Binder design against a histidine kinase from Planctomycetia

Target, a Planctomycetia histidine kinase or one domain of it: MNDVSQPAADATNSDTAAAVWFFSGDLLFASRIRSAAERAGVPFALLGRWPDDAPSLPRWIIVDLSTRAGAAAEIRRLASETFPTAQTIAYGPHVQAQRLSQARQAGYDKVLTRGQFDAALPDIFTAADG

Starting binder: HLSEEEIARAIKRILELFEIYNEEAKQEAVSILLSLLKRLAEEKGISYEEAAEELKDMFKELGVPEDDREFLFGVLKSLIREEEENQ

The two are predicted to dock like this:
């Protein structure tokens, strides 16, 4: 008895294989990041919270400090424990200096202003090496 | 007619959906939140921006943690901008 017959199209669904995890409530900016990921050929997932059952290895974990600053330290800790090879990036408005400083203290690999992050988007997922 | 109990149930559902790892759950969460926004605005005869501020206050009164309130308000601002550009 074979109940699993045609998984290939569904297996390419970003829900199970996302390489980019984006934690944010900013849905409009999320579309820009999704587009950058699509141009780079990497699957993208928008997340509100750390998922209970984390799927395969994300290569980028990105946190929007304007909408998820309160979870940023916990997300960084979970990333280091669960996906230690993932690049962690936090970004936020330049006027929220305390949030940017706290993200640096939490150990994010990159901490950028929103403008710096937006300028970096064309190249951020250019990962010939993975 | 939008009640406090309906809003509380909707918020709990929205937060649960944002924890589920798939696009359909996220789309459902957004749809519920947008529906709350539009219904509140229509019921009270106020702008979407004013309704979003009222929802933020209601989240606080309902005991939603500050981090979740900040997240939900971020989503509301995105939805308002989308809705205004579609008009």
């Amino acid at each position: 008895m074979n109940d699993v017959s045609q998984p290939a199209a569904d297996a390419t669904n970003s829900d199970t294989a996302a390489a980019v995890w984006f934690f944010s409530g900013d849905l409009l900016f999320a579309s820009r990041i999704r587009s950058a990921a699509e141009r780079a050929g990497v699957p993208f997932a928008l997340l509100g919270r750390w998922p209970d059952d984390a799927p395969s290895l994300p290569r980028w974990i990105i946190v929007d400090l304007s909408t998820r600053a309160g979870a940023a330290a916990e997300i960084r800790r979970l990333a280091s424990e669960t996906f230690p090879t993932a690049q962690t990036i936090a970004y936020g408005p330049h006027v929220q200096a305390q949030r940017l400083s706290q993200a640096r203290q939490a150990g994010y690999d990159k901490v950028l202003t929103r403008g710096q992050f937006d300028a970096a988007l064309p190249d951020i997922f250019t990962a010939a090496d993975g | 007619h939008l009640s406090e109990e309906e809003i509380a149930r909707a918020i709990k559902r929205i937060l649960e959906l944002f924890e589920i790892y798939n696009e359909e759950a996220k789309q459902e969460a957004v749809s519920i939140l947008l529906s709350l926004l539009k219904r509140l605005a229509e019921e009270k005869g106020i702008s979407y921006e004013e309704a979003a501020e009222e929802l933020k206050d209601m989240f606080k009164e309902l005991g939603v943690p500050e981090d979740d309130r900040e997240f939900l308000f971020g989503v509301l601002k995105s939805l308002i901008r989308e809705e205004e550009e579609n008009q």

Every structure here is a computed model of target and binder, and every outcome is a prediction, not a measurement.

Candidate 1. Problem: Gly74, in the binder's fourth helix, only grazes the target's Gly25 and Thr67. What does Gly74→Asn do? Solution: It scores far below the starting design and yields no reliable bound model. The helix probably lies too close to these target loops to admit a polar side chain. The starting design remains the current lead.

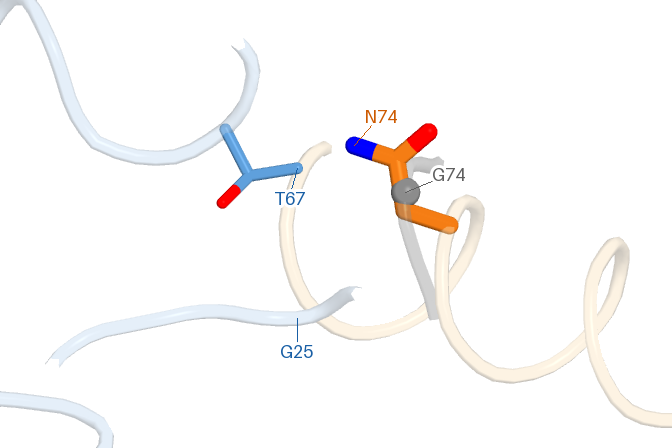
Gly74→Asn near the target's Gly25 and Thr67, with the old residue gray, the new one orange and target residues blue. Each close-up shows one of several predicted models, with close polar atoms joined by dashes; some don't hold up in repeat predictions, and the text doesn't count them.

Candidate 2. Problem: The binder's loop residue Tyr21 rests against the target's Asp15, Thr16, Trp21, Ala45, Leu47, Pro51 and Pro55, and hydrogen-bonds to the Ala18 backbone. How does Tyr21→Val compare? Solution: It scores far higher and becomes the current lead. Valine touches just Thr16 and Pro51, while the binder's Leu15 now meets the target's Arg49. A compact side chain may let the neighboring helix seat better, outweighing the lost contacts.

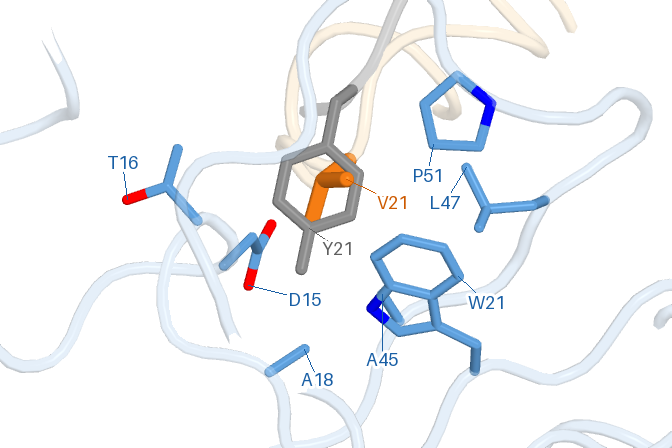
Tyr21→Val among target residues including Thr16, Trp21, Leu47 and Pro51.

Candidate 3. Problem: Phe18, in the binder's first helix, lies against the target's Gly48 and forms backbone hydrogen bonds with Gly48 and Arg49. What follows from Phe18→Ser? Solution: The edit is predicted to destabilize the complex greatly, leaving the binder's placement uncertain. Serine has the same backbone groups, so the likely loss is the ring, which can cover the flat surface a glycine exposes.

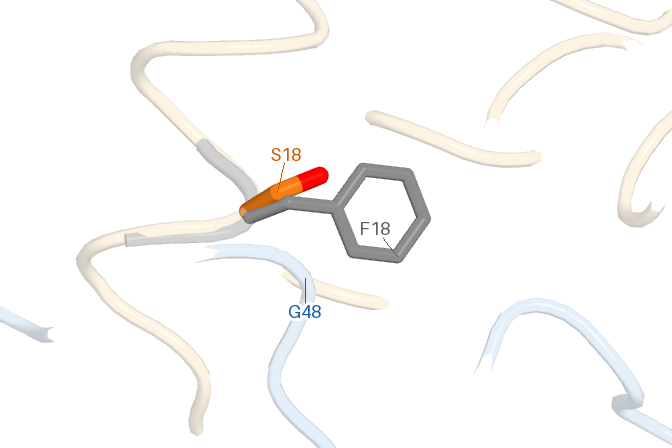
Phe18→Ser, laid onto the earlier design's pose, beside the target's Gly48.

Candidate 4. Problem: The binder's Val21 touches the target's Thr16 and Pro51. How does Val21→Met fare? Solution: It scores below the current lead. Methionine reaches the target's Trp21, Leu47, Pro51 and Pro55, recovering part of the surface tyrosine covered. Reach alone does not seem to pay here, and a long, flexible chain may be costly to hold still.

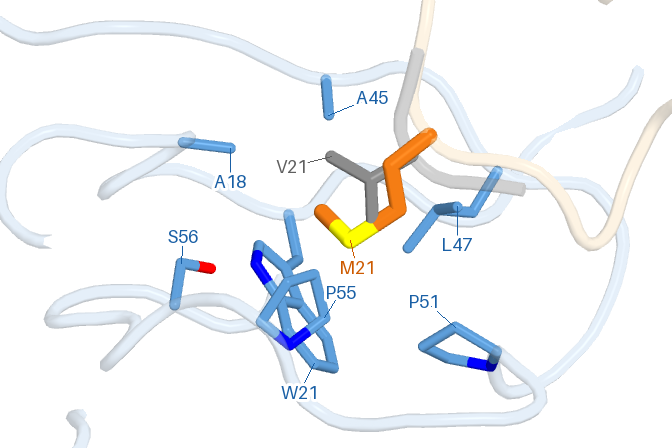
Val21→Met with target residues including Trp21, Leu47, Pro51 and Pro55.

Candidate 5. Problem: Glu70, in the binder's fourth helix, contacts the target's Thr67 and forms a salt bridge with Arg99. What is the effect of Glu70→Lys? Solution: The candidate scores far lower, with no dependable pose. Reversing the charge presumably turns attraction to Arg99 into repulsion, in a region that also holds the target's positive Arg68.

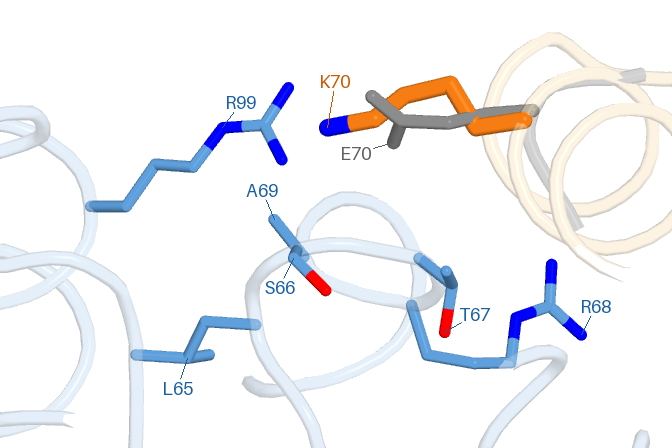
Glu70→Lys, laid onto the earlier design's pose, near the target's Thr67, Arg68 and Arg99.

Candidate 6. Problem: Arg81, late in the binder's fourth helix, leans on the target's Leu28. Where does Arg81→Lys land? Solution: It scores about level with the current lead, which stays in place. Lysine also rests on Leu28, suggesting that the contact uses the hydrocarbon stem both residues share.

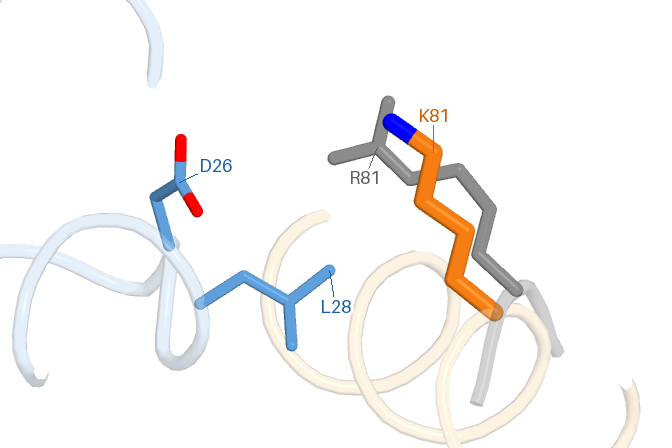
Arg81→Lys beside the target's Asp26 and Leu28.

Candidate 7. Problem: With the binder's Val21 still against the target's Thr16 and Pro51, what does Val21→Ala bring? Solution: A large destabilization is predicted. Alanine touches only the target's Pro55. The binder's Phe18 also loses its backbone hydrogen bond to Gly48, and its Glu70 leaves Thr67. A methyl group seems too small to brace the loop, allowing the binder to shift.

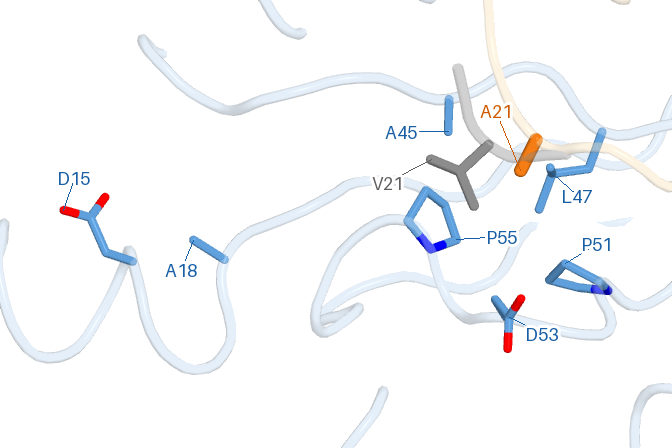
Val21→Ala with target residues including Leu47, Pro51 and Pro55.

Candidate 8. Problem: What if Val21→His replaces the same binder valine, next to the target's Thr16 and Pro51? Solution: This scores far below the current lead, and no convincing complex emerges. A rigid, polar ring probably suits the largely nonpolar patch poorly. Of the residues tried here, the compact, branched valine does best.

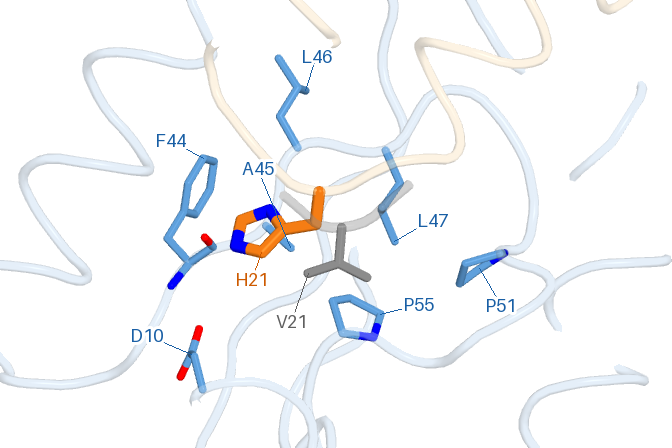
Val21→His with target residues including Ala45, Leu47, Pro51 and Pro55.

Candidate 9. Problem: Ser78, in the binder's fourth helix, touches the target's Leu27 and hydrogen-bonds to its backbone. What comes of Ser78→Ala? Solution: The complex is predicted to be much less stable, and the pose becomes doubtful. The edit removes only a hydroxyl, which points to that hydrogen bond as an anchor at the start of a target helix.

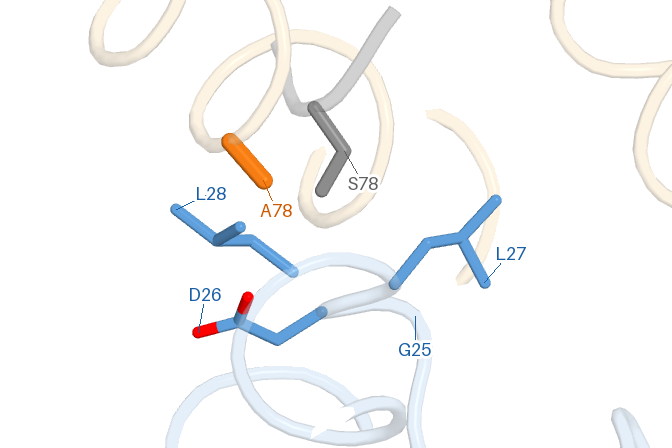
Ser78→Ala beside the target's Gly25, Asp26, Leu27 and Leu28.

Candidate 10. Problem: Val75, also in the binder's fourth helix, sits against the target's Gly25 and Leu27 and shares a backbone hydrogen bond with Gly25. How does Val75→Met perform? Solution: It is predicted to stabilize the complex and becomes the current lead. Methionine keeps these contacts. The binder's Phe18 adds contacts with the target's Leu46 and Leu47, and its Leu79 meets Leu27, although Glu70 parts from Thr67. The longer nonpolar chain may fill this space better, and methionine also favors helices more than valine does.

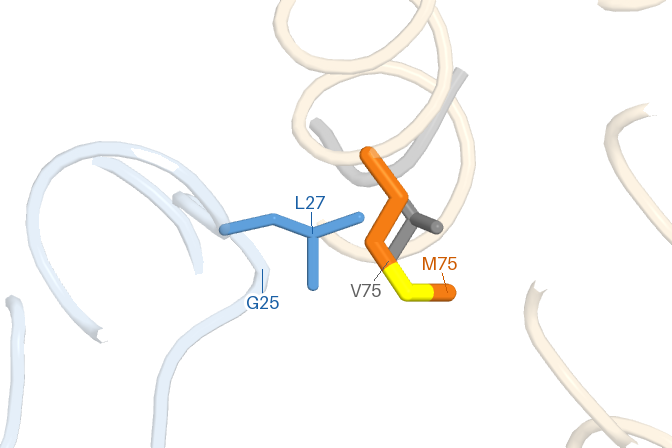
Val75→Met against the target's Gly25 and Leu27.

Candidate 11. Problem: Lys26, in the binder's second helix, lies along the target's Leu46 and hydrogen-bonds to its backbone. What does Lys26→Met change? Solution: It scores far lower. Methionine touches Leu46 and Leu47 but lacks the hydrogen bond. The binder's Val21 gains Leu47 and its Ser78 bonds to Asp26, yet Phe18 loses both leucines and Leu15 loses Arg49. Lysine's amino group probably fixes the binder against this target strand.

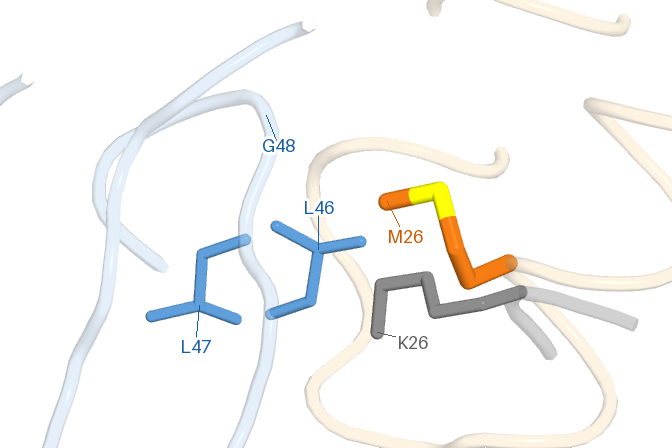
Lys26→Met beside the target's Leu46, Leu47 and Gly48.

Candidate 12. Problem: In the binder's loop, Ile20 brushes the target's Leu46 and Leu47, and Val21 now touches only Pro51. What results from Ile20→Glu/Val21→Tyr? Solution: The pair scores far below the current lead, without a trustworthy pose. Tyrosine already trailed valine here, and a charge beside the leucines could add a penalty, but this candidate cannot separate the two.

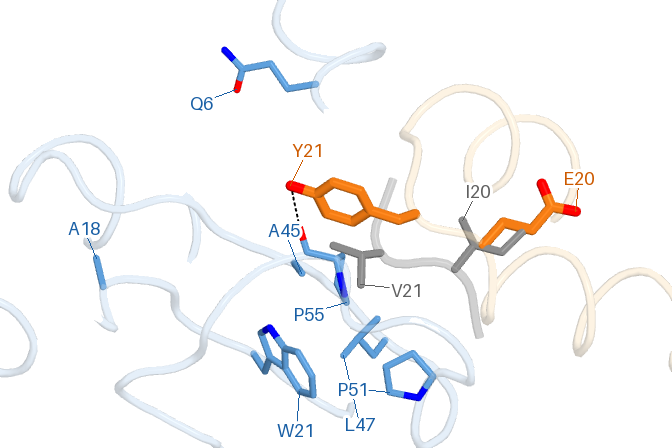
Ile20→Glu/Val21→Tyr with target residues including Trp21, Leu47, Pro51 and Pro55.

Candidate 13. Problem: Glu19, in the binder's first helix, contacts the target's Arg49 and forms a salt bridge with it, while lying near the like-charged Asp52. The binder's Arg81 rests on Leu28. What is the outcome of Glu19→Gly/Arg81→Val? Solution: The pair scores above the current lead and replaces it. Gly19 forms a backbone hydrogen bond with Asp52, and Val81 keeps the Leu28 contact. The binder's Ser78 now touches Leu28 and bonds to its backbone, Leu15 trades packing on Arg49 for a backbone hydrogen bond, and Asp68 loses its salt bridge to Arg49. Relief of repulsion and a snugger nonpolar fit are both plausible, so neither edit alone earns the credit.

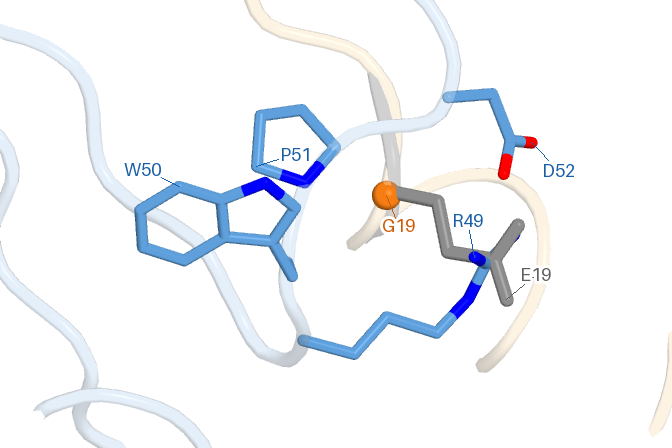
Glu19→Gly beside the target's Arg49, Trp50, Pro51 and Asp52.

Candidate 14. Problem: The binder's Val21 touches the target's Pro51, and Val30, in its second helix, touches Leu27. How does Val21→Tyr/Val30→Ser turn out? Solution: It is predicted to destabilize the complex severely, and no clear docking is found. Tyrosine may crowd the loop, and serine offers Leu27 little nonpolar surface, but their shares are unknown.

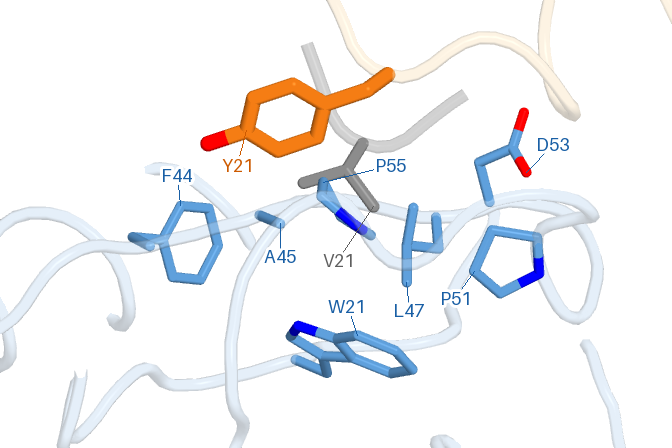
Val21→Tyr with target residues including Trp21, Leu47, Pro51 and Pro55.

Candidate 15. Problem: In the current lead, the binder's Lys26 still contacts the target's Leu46 and bonds to its backbone. What does Lys26→Met do in this setting? Solution: Again it scores far lower. Methionine touches Leu46 and Leu47 and the binder's Val21 gains Leu47, while Phe18 loses both leucines and Ser78 loses its bond to Leu28. The repeat strengthens the inference that nonpolar contact cannot replace lysine's hydrogen bond.

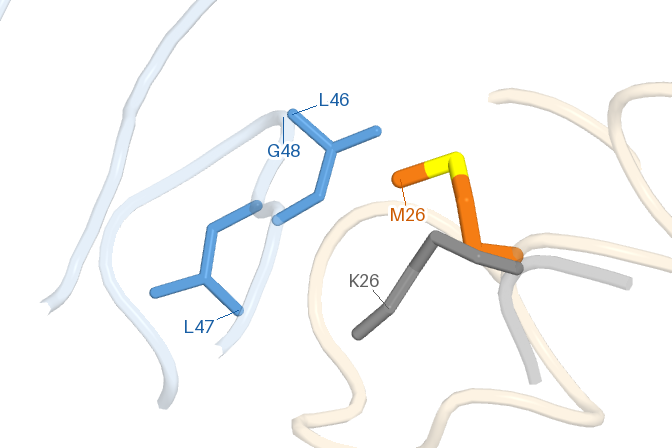
Lys26→Met next to the target's Leu46, Leu47 and Gly48.

Candidate 16. Problem: The binder's Phe18 now covers the target's Leu46, Leu47 and Gly48, with backbone hydrogen bonds to Gly48 and Arg49. What happens with Phe18→Leu? Solution: The candidate falls far below the current lead and cannot be placed with confidence. Taken with the serine result, this suggests that the site needs a broad, flat ring, and that being nonpolar is not enough.

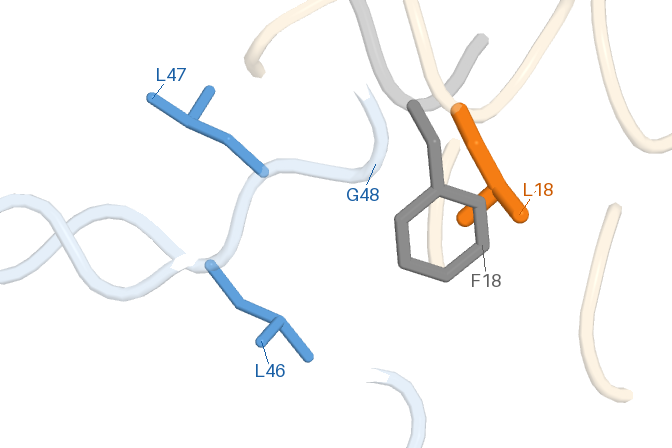
Phe18→Leu against the target's Leu46, Leu47 and Gly48.

Candidate 17. Problem: Glu23, in the binder's second helix, pairs with the target's Arg34. Phe71, in the fourth, nestles among the target's Ser24, Gly25, Gly48 and Arg68. What does Glu23→Ile/Phe71→Val give? Solution: A large loss of stability is predicted, with the pose unresolved. Isoleucine cannot form the salt bridge, and valine probably leaves a gap where the ring sat. Either or both could be responsible.

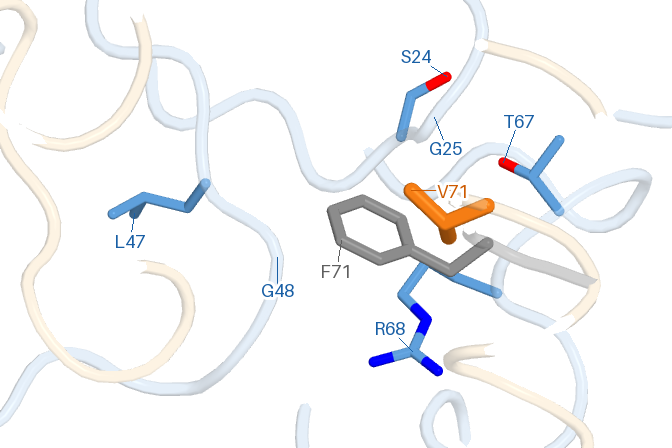
Phe71→Val, laid onto the earlier design's pose, among target residues including Ser24, Gly25, Gly48 and Arg68.

Candidate 18. Problem: The binder's Asp68, in its fourth helix, forms a salt bridge with the target's Arg68. How does Asp68→Ala score? Solution: It scores far below the current lead. Alanine hardly reaches the arginine, the binder's Asp67 loses its backbone hydrogen bond to that residue, and Val30 separates from the target's Leu27. The salt bridge likely helps position the whole helix.

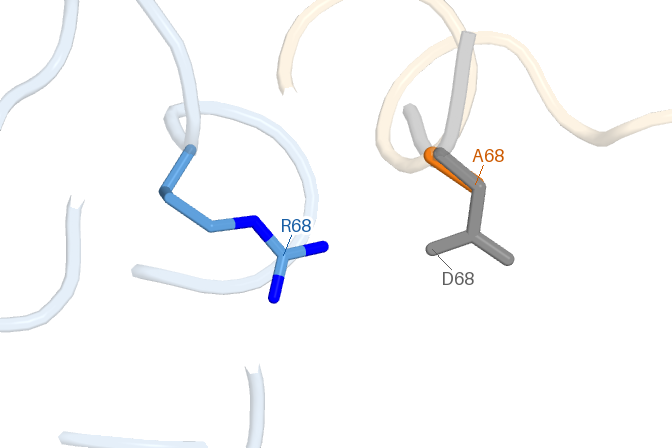
Asp68→Ala beside the target's Arg68.

The best design overall is candidate 13, which carries Glu19→Gly/Tyr21→Val/Val75→Met/Arg81→Val. It scores far above the starting binder, and its interface is predicted with confidence.

Final binder: HLSEEEIARAIKRILELFGIVNEEAKQEAVSILLSLLKRLAEEKGISYEEAAEELKDMFKELGVPEDDREFLFGMLKSLIVEEEENQ

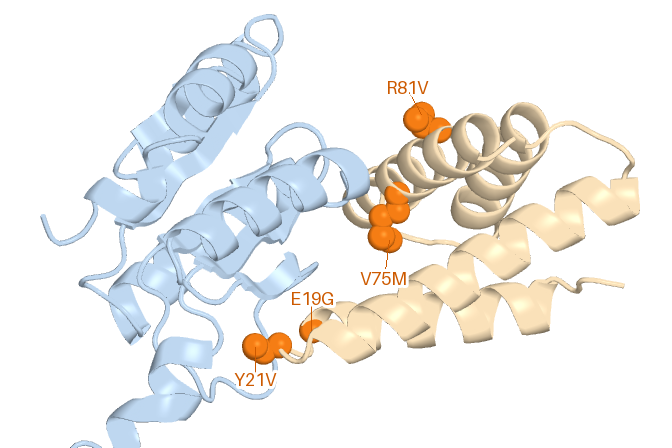
The whole final complex, with the target pale blue, the binder pale orange and side chains that differ from the start as orange spheres.

The predictions favor a binder that covers the target's nonpolar surface while hydrogen-bonding to its exposed backbone. Along the target's Leu46 to Gly48, they favor phenylalanine at binder position 18 and lysine at 26, with a compact valine at 21 against Pro51. Around the target's Gly25, Leu27 and Leu28, they favor glycine at binder position 74, methionine at 75 and serine at 78. Acidic residues at binder positions 68 and 70 suit the target's Arg68 and Arg99.

Support for the binder's Gly19, Glu23, Val30, Phe71 and Val81 is less direct, since it comes from paired edits, and position 81 also accepts arginine or lysine at similar predicted stability. The models argue against shrinking the ring at 18, placing a tiny, long or ring-shaped side chain at 21, putting asparagine at 74, removing the hydrogen-bonding groups at 26 or 78, and neutralizing 68 or reversing the charge at 70.